# Substitutions in a minibinder against a bacterial SAVED domain protein

The target was a bacterial SMODS-associated and fused to various effectors (SAVED) domain-containing protein.

Target sequence: MLIYNQAYDLYHTMFRVLQIMEKTEDVIEIDKLRILDFYLAFPSELMEIRSFRGFKKYKKYIKAEKNKYERVIDRKRLFFKMEHIQLSAIKALISYGIFDAEEFKKGNIKKTYEKLSDDLLSRIQSANEENPNLITLITGPLASMNLFGHLGLKERTNLIEFKYDSI

Starting binder sequence: MTEKEEDEELKKVAKEAKKEVENVTEEEGKGALLMLAVKAIQKASKLPNSKKAKELAAKLLDHLMAGYEELPFEEFKKELIEIFEEFA

Modelled complex:
């Protein structure tokens, strides 16, 4: 029987969510967080995003680090499959109390006033300092984009089917 | 429920979780321990009037996120048991 690594994937997804939220605004759409998490997990996929002003600086860094990152063959399928683990990670952190349960029902991740321990916060900050250009790109320019609309994050990344995104 | 009633329910949660953790073998690995701790966090979250439940959840999260990769199985397990003992 194959060893199922659900715990390993859940752990790493929780950690990446904490990394992203440490650098982002207090409120973010779940679908946006899922997209940012995908690029934190698979940074080489950033080379496939439709270009935007300022991206060239980050391209050099990501290109130089490309050999360190796993290649993604079917990015839409992988992104779709990641949803289960991403939602499980978010729900665990909601259960802890650091994200608002009512905002989750509305499709948002909202930080509460609950604090992480100093040790855990230090580990998250250290992880973000290991790849400062990557985390800055993900949590700055990408996070600042509108999720929907012309040249929004969904359109630029092409990870989610547009016909299901009707407003 | 009152805080007192929820504190008593939390003791049951901690006692049961400790027993489950004690039975995890090295072959089952730290992943099994992580899943039991997450289960306990979820149960504690259902006790909003208990300050002890909030404290347990915080200690469990800190242990998981700091120790899962860094600690060998026996140390990860031992510290998890100690956390549950504090609340049982």
């Amino acid at each position: 029987m194959l060893i199922y690594n659900q715990a390993y994937d859940l752990y790493h997804t929780m950690f990446r969510v904490l990394q992203i939220m440490e650098k982002t605004e207090d409120v973010i759409e779940i679908d946006k967080l899922r997209i940012l998490d995908f690029y934190l997990a698979f940074p080489s996929e950033l080379m496939e995003i439709r270009s935007f002003r300022g991206f060239k600086k980050y391209k050099k860094y990501i290109k130089a680090e490309k050999n360190k990152y796993e290649r993604v063959i079917d990015r839409k399928r992988l992104f779709f499959k990641m949803e289960h683990i991403q939602l499980s990670a978010i729900k665990a952190l909601i259960s802890y109390g650091i994200f608002d349960a009512e905002e989750f029902k509305k499709g948002n991740i909202k930080k509460t006033y609950e604090k992480l321990s100093d040790d855990l916060l230090s580990r998250i900050q250290s992880a973000n300092e290991e790849n400062p250009n990557l985390i800055t790109l993900i949590t700055g320019p990408l996070a600042s984009m509108n999720l929907f609309g012309h040249l929004g994050l969904k359109e630029r990344t092409n990870l989610i089917e547009f016909k299901y995104d009707s407003i | 429920m009152t805080e007192k009633e929820e504190d008593e329910e939390l003791k049951k949660v901690a006692k049961e979780a400790k027993k489950e953790v004690e039975n995890v073998t090295e072959e089952e690995g730290k992943g099994a321990l992580l899943m039991l701790a997450v289960k306990a966090i979820q149960k504690a979250s259902k006790l909003p009037n208990s300050k002890k439940a909030k404290e347990l959840a915080a200690k469990l999260l800190d242990h998981l996120m700091a120790g899962y990769e860094e600690l060998p199985f026996e140390e990860f397990k031992k510290e998890l048991i100690e956390i549950f003992e504090e609340f049982a």

All structures and binding effects here were computed, not measured, and may be mistaken.

## Gly31 to Pro and Ala66 to Gly

In the starting binder, the first parent, Gly31 in helix 2 grazed target Ala7, and Ala66 in helix 3 grazed target Arg123. Substituting proline and glycine was predicted to diminish binding. The variant could not be placed reliably, but both new residues tend to destabilize helices, a plausible cause.

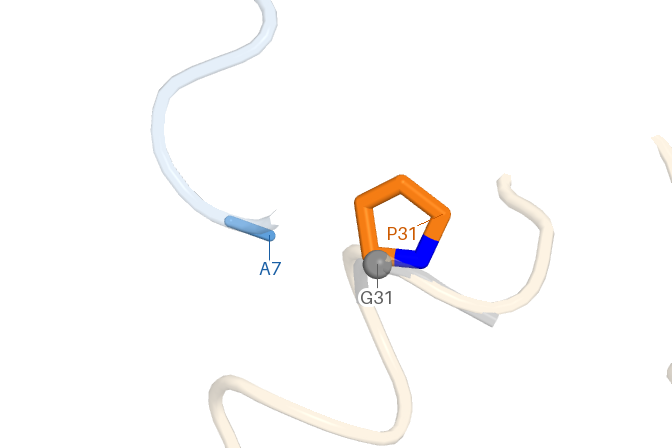
Gly31 to Pro, overlaid on the parent's pose near target Ala7, with the old residue gray, the new orange and the target blue. These views use one predicted model apiece and draw its polar contacts as dashes; the description keeps to bonds found in a majority of the models.

## Asp62 to Thr and Leu64 to Tyr

On binder helix 3, Asp62 hydrogen-bonded to target Ser117, while Leu64 just reached target Tyr11. Computed binding went down with threonine and tyrosine, and no dependable complex emerged. Threonine may have been a poor partner for the serine, or tyrosine too bulky.

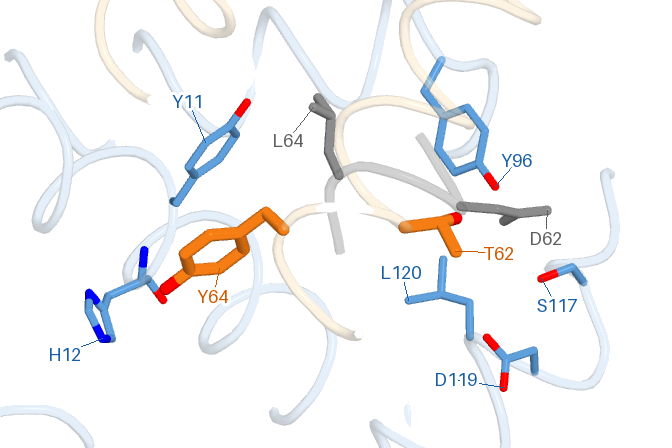
Asp62 to Thr and Leu64 to Tyr, with target Tyr11, His12, Tyr96, Ser117, Asp119 and Leu120.

## Gln42 to Tyr and Glu69 to Trp

The binder's Gln42, in helix 2, brushed target Ser95, and its Glu69, in helix 3, lay against target Tyr11 and hydrogen-bonded to His12. Making both aromatic was expected to hurt, so the parent stayed. The binding geometry was too uncertain to show why.

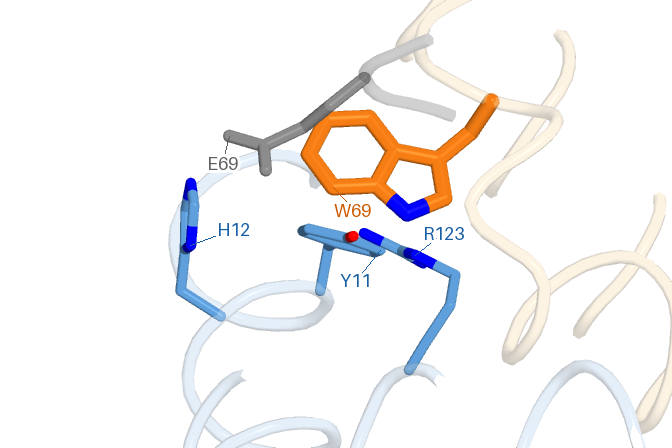
Glu69 to Trp, overlaid on the parent's pose, with target Tyr11, His12 and Arg123.

## Glu28 to Ile and Ala66 to Leu

Glu28 sat in a binder loop without a lasting target contact, and Ala66 only skimmed target Arg123. This pair was predicted to boost binding greatly, and the variant became the parent. Ile28 still had no regular partner, but Leu66 packed against target Asp119, Leu120 and Arg123. Leucine probably covered nonpolar surface, including the stems of the charged side chains, that alanine could not reach.

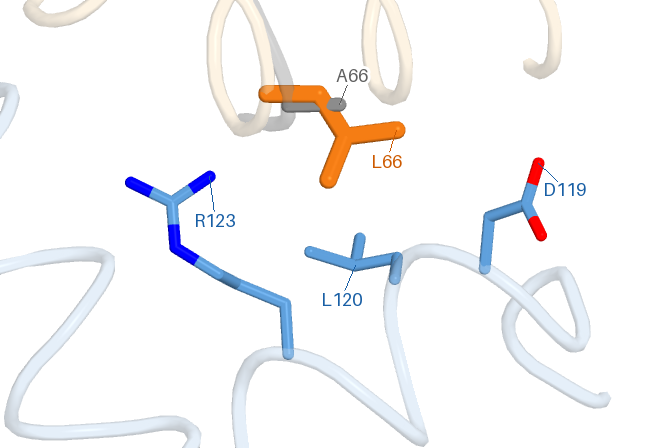
Ala66 to Leu, with target Asp119, Leu120 and Arg123.

## Leu61 to Ile and Glu69 to Ile

In the new parent, Leu61 of helix 3 rested on target Tyr96 and Leu120, and Glu69 still engaged target Tyr11 and His12. With isoleucine at both positions, computed binding fell sharply. Ile61 kept target Tyr96 but traded Leu120 for Ala92, and Ile69 kept target Tyr11 without the hydrogen bond. Binder Ile41 also moved from target Ser95 and Tyr96 to Ala92, suggesting that the helices had settled into a poorer fit.

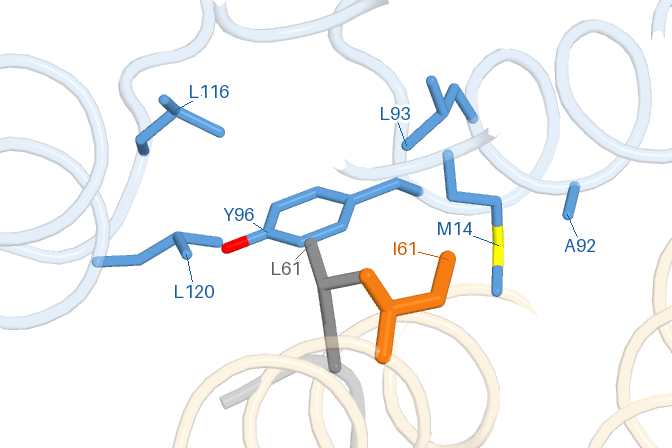
Leu61 to Ile, with target Met14, Ala92, Leu93, Tyr96, Leu116 and Leu120.

## Gly31 to Val and Glu69 to Val

Valine replaced both binder Gly31, which lightly touched target Tyr4 and Ala7, and Glu69, the partner of target Tyr11 and His12. The change was expected to hurt. Val31 found no steady contact, and Val69 retained only target Tyr11. Binder Leu34 and Met35 both left target Ala7, so disturbed helix 2 packing may have added to the loss of the hydrogen bond.

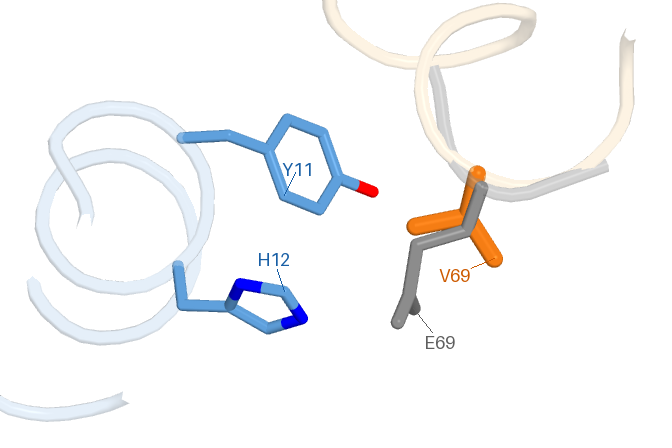
Glu69 to Val, with target Tyr11 and His12.

## Glu69 to Asp and Glu70 to Tyr

Beside binder Glu69, with its contacts to target Tyr11 and His12, Glu70 formed a salt bridge with target Arg123. Substituting both was predicted to diminish binding greatly. Asp69 kept both contacts, while Tyr70 lay against the arginine without pairing its charge, and binder Leu34 and Met35 again left target Ala7. The lost salt bridge may have mattered; preserving the histidine bond was evidently not enough.

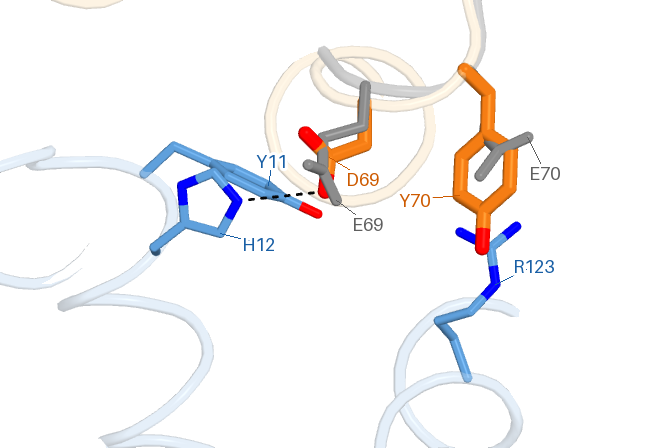
Glu69 to Asp and Glu70 to Tyr, with target Tyr11, His12 and Arg123.

## Ile28 to Phe and Asp62 to Thr

The binder's loop residue Ile28 had no regular target partner, whereas Asp62 hydrogen-bonded to target Ser117. Computed binding dropped steeply in this variant. Phe28 remained unengaged, and Thr62 merely grazed target Ser117 and Leu120. Both variants carrying Thr62 had now fared poorly, consistent with a useful aspartate hydrogen bond, although neither tested it alone.

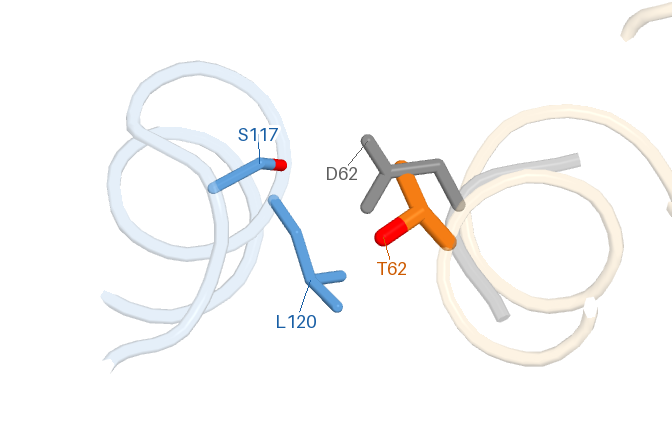
Asp62 to Thr, with target Ser117 and Leu120.

## Leu66 to Glu and Tyr68 to Ile

Along binder helix 3, Leu66 covered target Asp119, Leu120 and Arg123, and Tyr68 leaned on target Tyr8 and Tyr11. Replacing them was expected to hurt badly, and no reliable arrangement was found. Glutamate would have brought negative charge near the target's aspartate and leucine, while isoleucine would have removed a ring from an aromatic cluster. Either could have been costly.

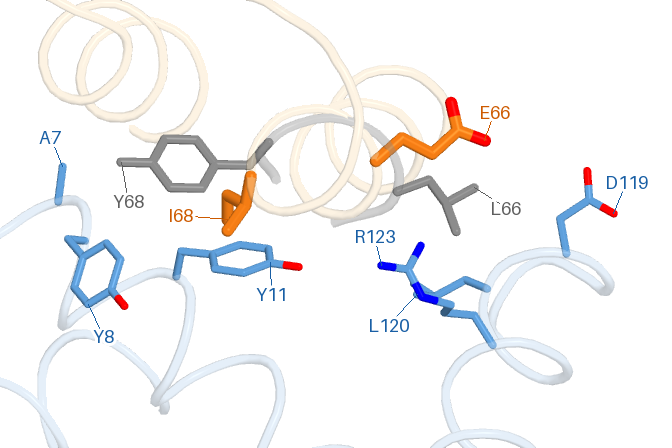
Leu66 to Glu and Tyr68 to Ile, overlaid on the parent's pose, with target Ala7, Tyr8, Tyr11, Asp119, Leu120 and Arg123.

## Gly31 to Val and Leu66 to Trp

This variant enlarged binder Gly31, next to target Tyr4 and Ala7, and Leu66, on the patch around target Leu120. Predicted binding was greatly diminished. The binder's placement was uncertain; tryptophan may have been too large for the patch, but Val31 had also appeared in an earlier unfavorable pair.

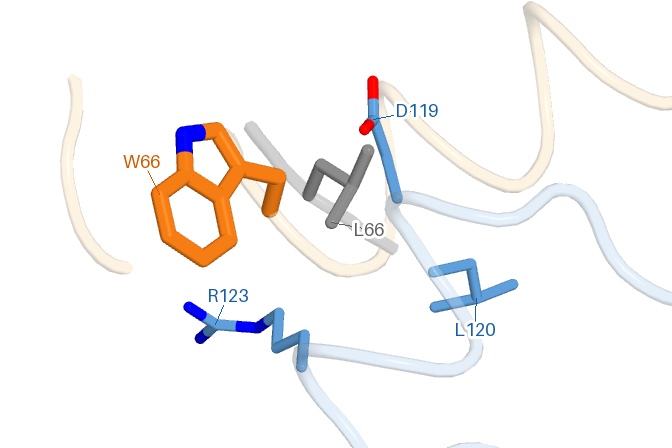
Leu66 to Trp, with target Asp119, Leu120 and Arg123.

## Leu34 to Pro and Leu61 to Arg

Two binder leucines changed: Leu34 in helix 2, which contacted target Ala7 and Tyr11, and Leu61, which contacted target Tyr96 and Leu120. Computed binding went far down, leaving no trustworthy complex. Proline probably disrupted the helix, and arginine would have put a charge into largely nonpolar surroundings.

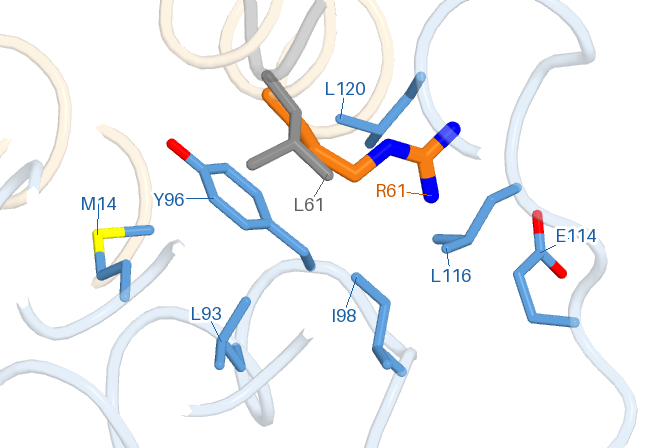
Leu61 to Arg, with target Met14, Leu93, Tyr96, Ile98, Glu114, Leu116 and Leu120.

## Ile41 to Trp and Leu61 to Ile

Binder Ile41 sat against target Ser95 and Tyr96 from helix 2, while Leu61 met the same tyrosine and target Leu120 from helix 3. These substitutions were expected to hurt severely. No contacts could be assigned with confidence. Tryptophan may have crowded the target helix, though Ile61 could also have contributed.

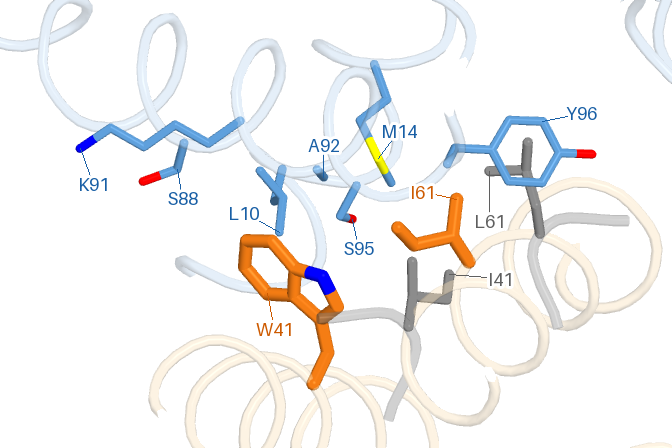
Ile41 to Trp and Leu61 to Ile, with target residues including Leu10, Met14, Ala92, Ser95 and Tyr96.

## Leu34 to Val and Met65 to Gln

The binder's Leu34 touched target Ala7 and Tyr11. Its Met65, in helix 3, nestled among target Tyr11, Met14 and Leu120, with a backbone hydrogen bond to the tyrosine. The pair was predicted to diminish binding markedly, and the variant had no well-defined pose. Shorter valine and polar glutamine both likely gave up hydrophobic packing.

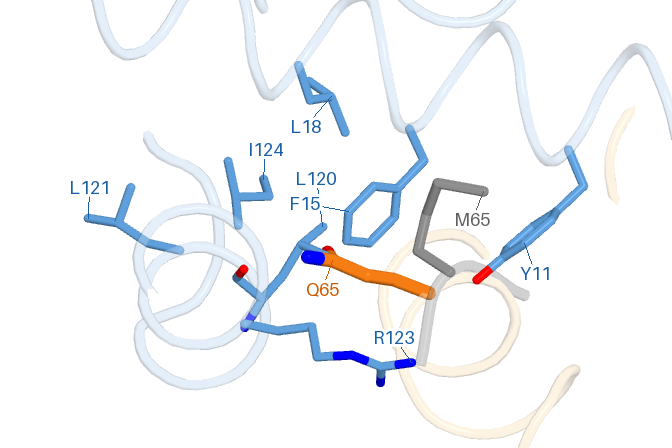
Met65 to Gln, overlaid on the parent's pose, with target residues including Tyr11, Phe15, Leu18 and Leu120.

## Gly31 to Asn and Gln42 to Arg

Both of these binder helix 2 residues made only glancing contacts, Gly31 with target Tyr4 and Ala7, and Gln42 with target Ser95. Computed binding fell a long way. Asn31 packed against target Ala7 and Arg42 brushed target Ser88, while binder Met35 lost target Leu10 and binder Tyr68 lost target Tyr8. A side chain at position 31 may have displaced nearby packing, but the contacts did not clearly explain so large a drop.

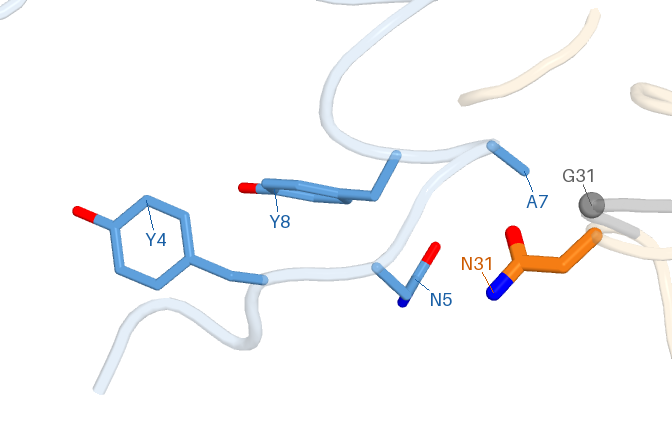
Gly31 to Asn, with target Tyr4, Asn5, Ala7 and Tyr8.

## Ile28 to Glu and Asn49 to Lys

Ile28 and Asn49 lay in binder loops, neither in sustained contact with the target. Computed binding was essentially unchanged, and the parent was kept. Neither new residue engaged the target. Since restoring Glu28 had no apparent cost here, the earlier predicted gain most likely came from Leu66.

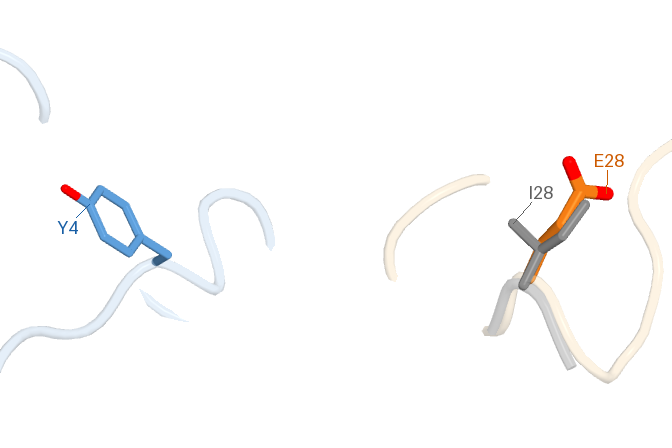
Ile28 to Glu, with target Tyr4.

## Ala37 to Asn and Ile41 to Ala

On binder helix 2, Ala37 had no steady target contact, and Ile41, a turn away, rested on target Ser95 and Tyr96. The pair was expected to help binding, and this variant became the parent. Asn37 hydrogen-bonded to target Tyr96, and Ala41 kept both of isoleucine's partners. Binder Ala57 and Leu60 replaced Ala58 against that tyrosine, and binder Leu64 settled onto target Tyr11. The smaller residue may have made room for the new bond and closer packing, but the two substitutions were never separated.

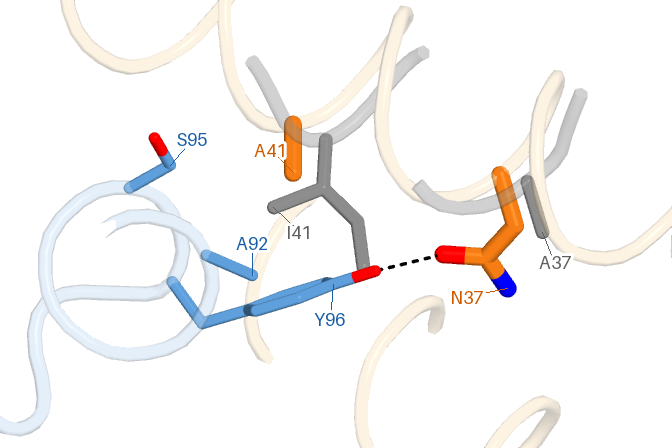
Ala37 to Asn and Ile41 to Ala, with target Ala92, Ser95 and Tyr96.

## Leu47 to Phe and Gly67 to Asn

Neither Leu47, in a binder loop, nor Gly67, in helix 3, consistently touched the target. Predicted binding stayed about level, so the substitutions were not carried forward. Binder Leu64 shifted from target Tyr11 to Met14, but both new residues remained outside the interface, which probably accounted for the neutral result.

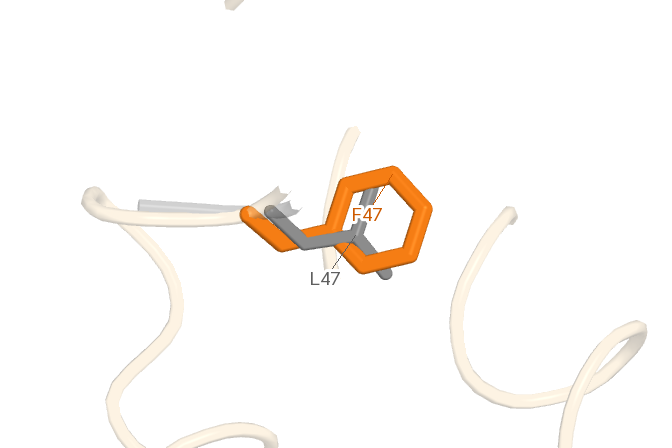
Leu47 to Phe, with no target residue near enough to draw.

## Glu28 to Ile, Ala37 to Asn, Ile41 to Ala and Ala66 to Leu together

The best design carried these four substitutions, and its computed binding was far above that of the start, with a confidently modelled interface.

Final binder sequence: MTEKEEDEELKKVAKEAKKEVENVTEEIGKGALLMLNVKAAQKASKLPNSKKAKELAAKLLDHLMLGYEELPFEEFKKELIEIFEEFA

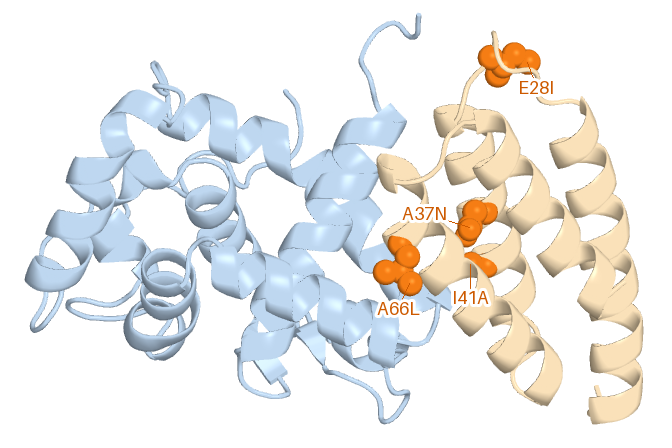
The whole final complex, with the target pale blue, the binder pale orange and side chains that differ from the start as orange spheres.

The predictions favored a hydrophobic face on binder helix 3 built around target Leu120. Binder Leu61 also reached target Tyr96 and Ile98, Met65 met target Tyr11, Met14, Phe15 and Leu18, and Leu66 met target Asp119 and Arg123. Binder Leu34, Leu64 and aromatic Tyr68 surrounded target Tyr11. The preferred polar residues were Asp62 for target Ser117, Glu69 for target His12, and Asn37, paired with a small Ala41, for target Tyr96. Keeping binder Gly31 and Glu70 also appeared prudent.

Because substitutions came in pairs, the individual liabilities were less certain. The predictions disfavored variants with proline in helix 2, tryptophan at binder positions 41, 66 or 69, polar or charged residues at 61, 65 or 66, or beta-branched replacements at 34, 61, 62, 68 or 69. Changes confined to positions away from the target offered no predicted gain.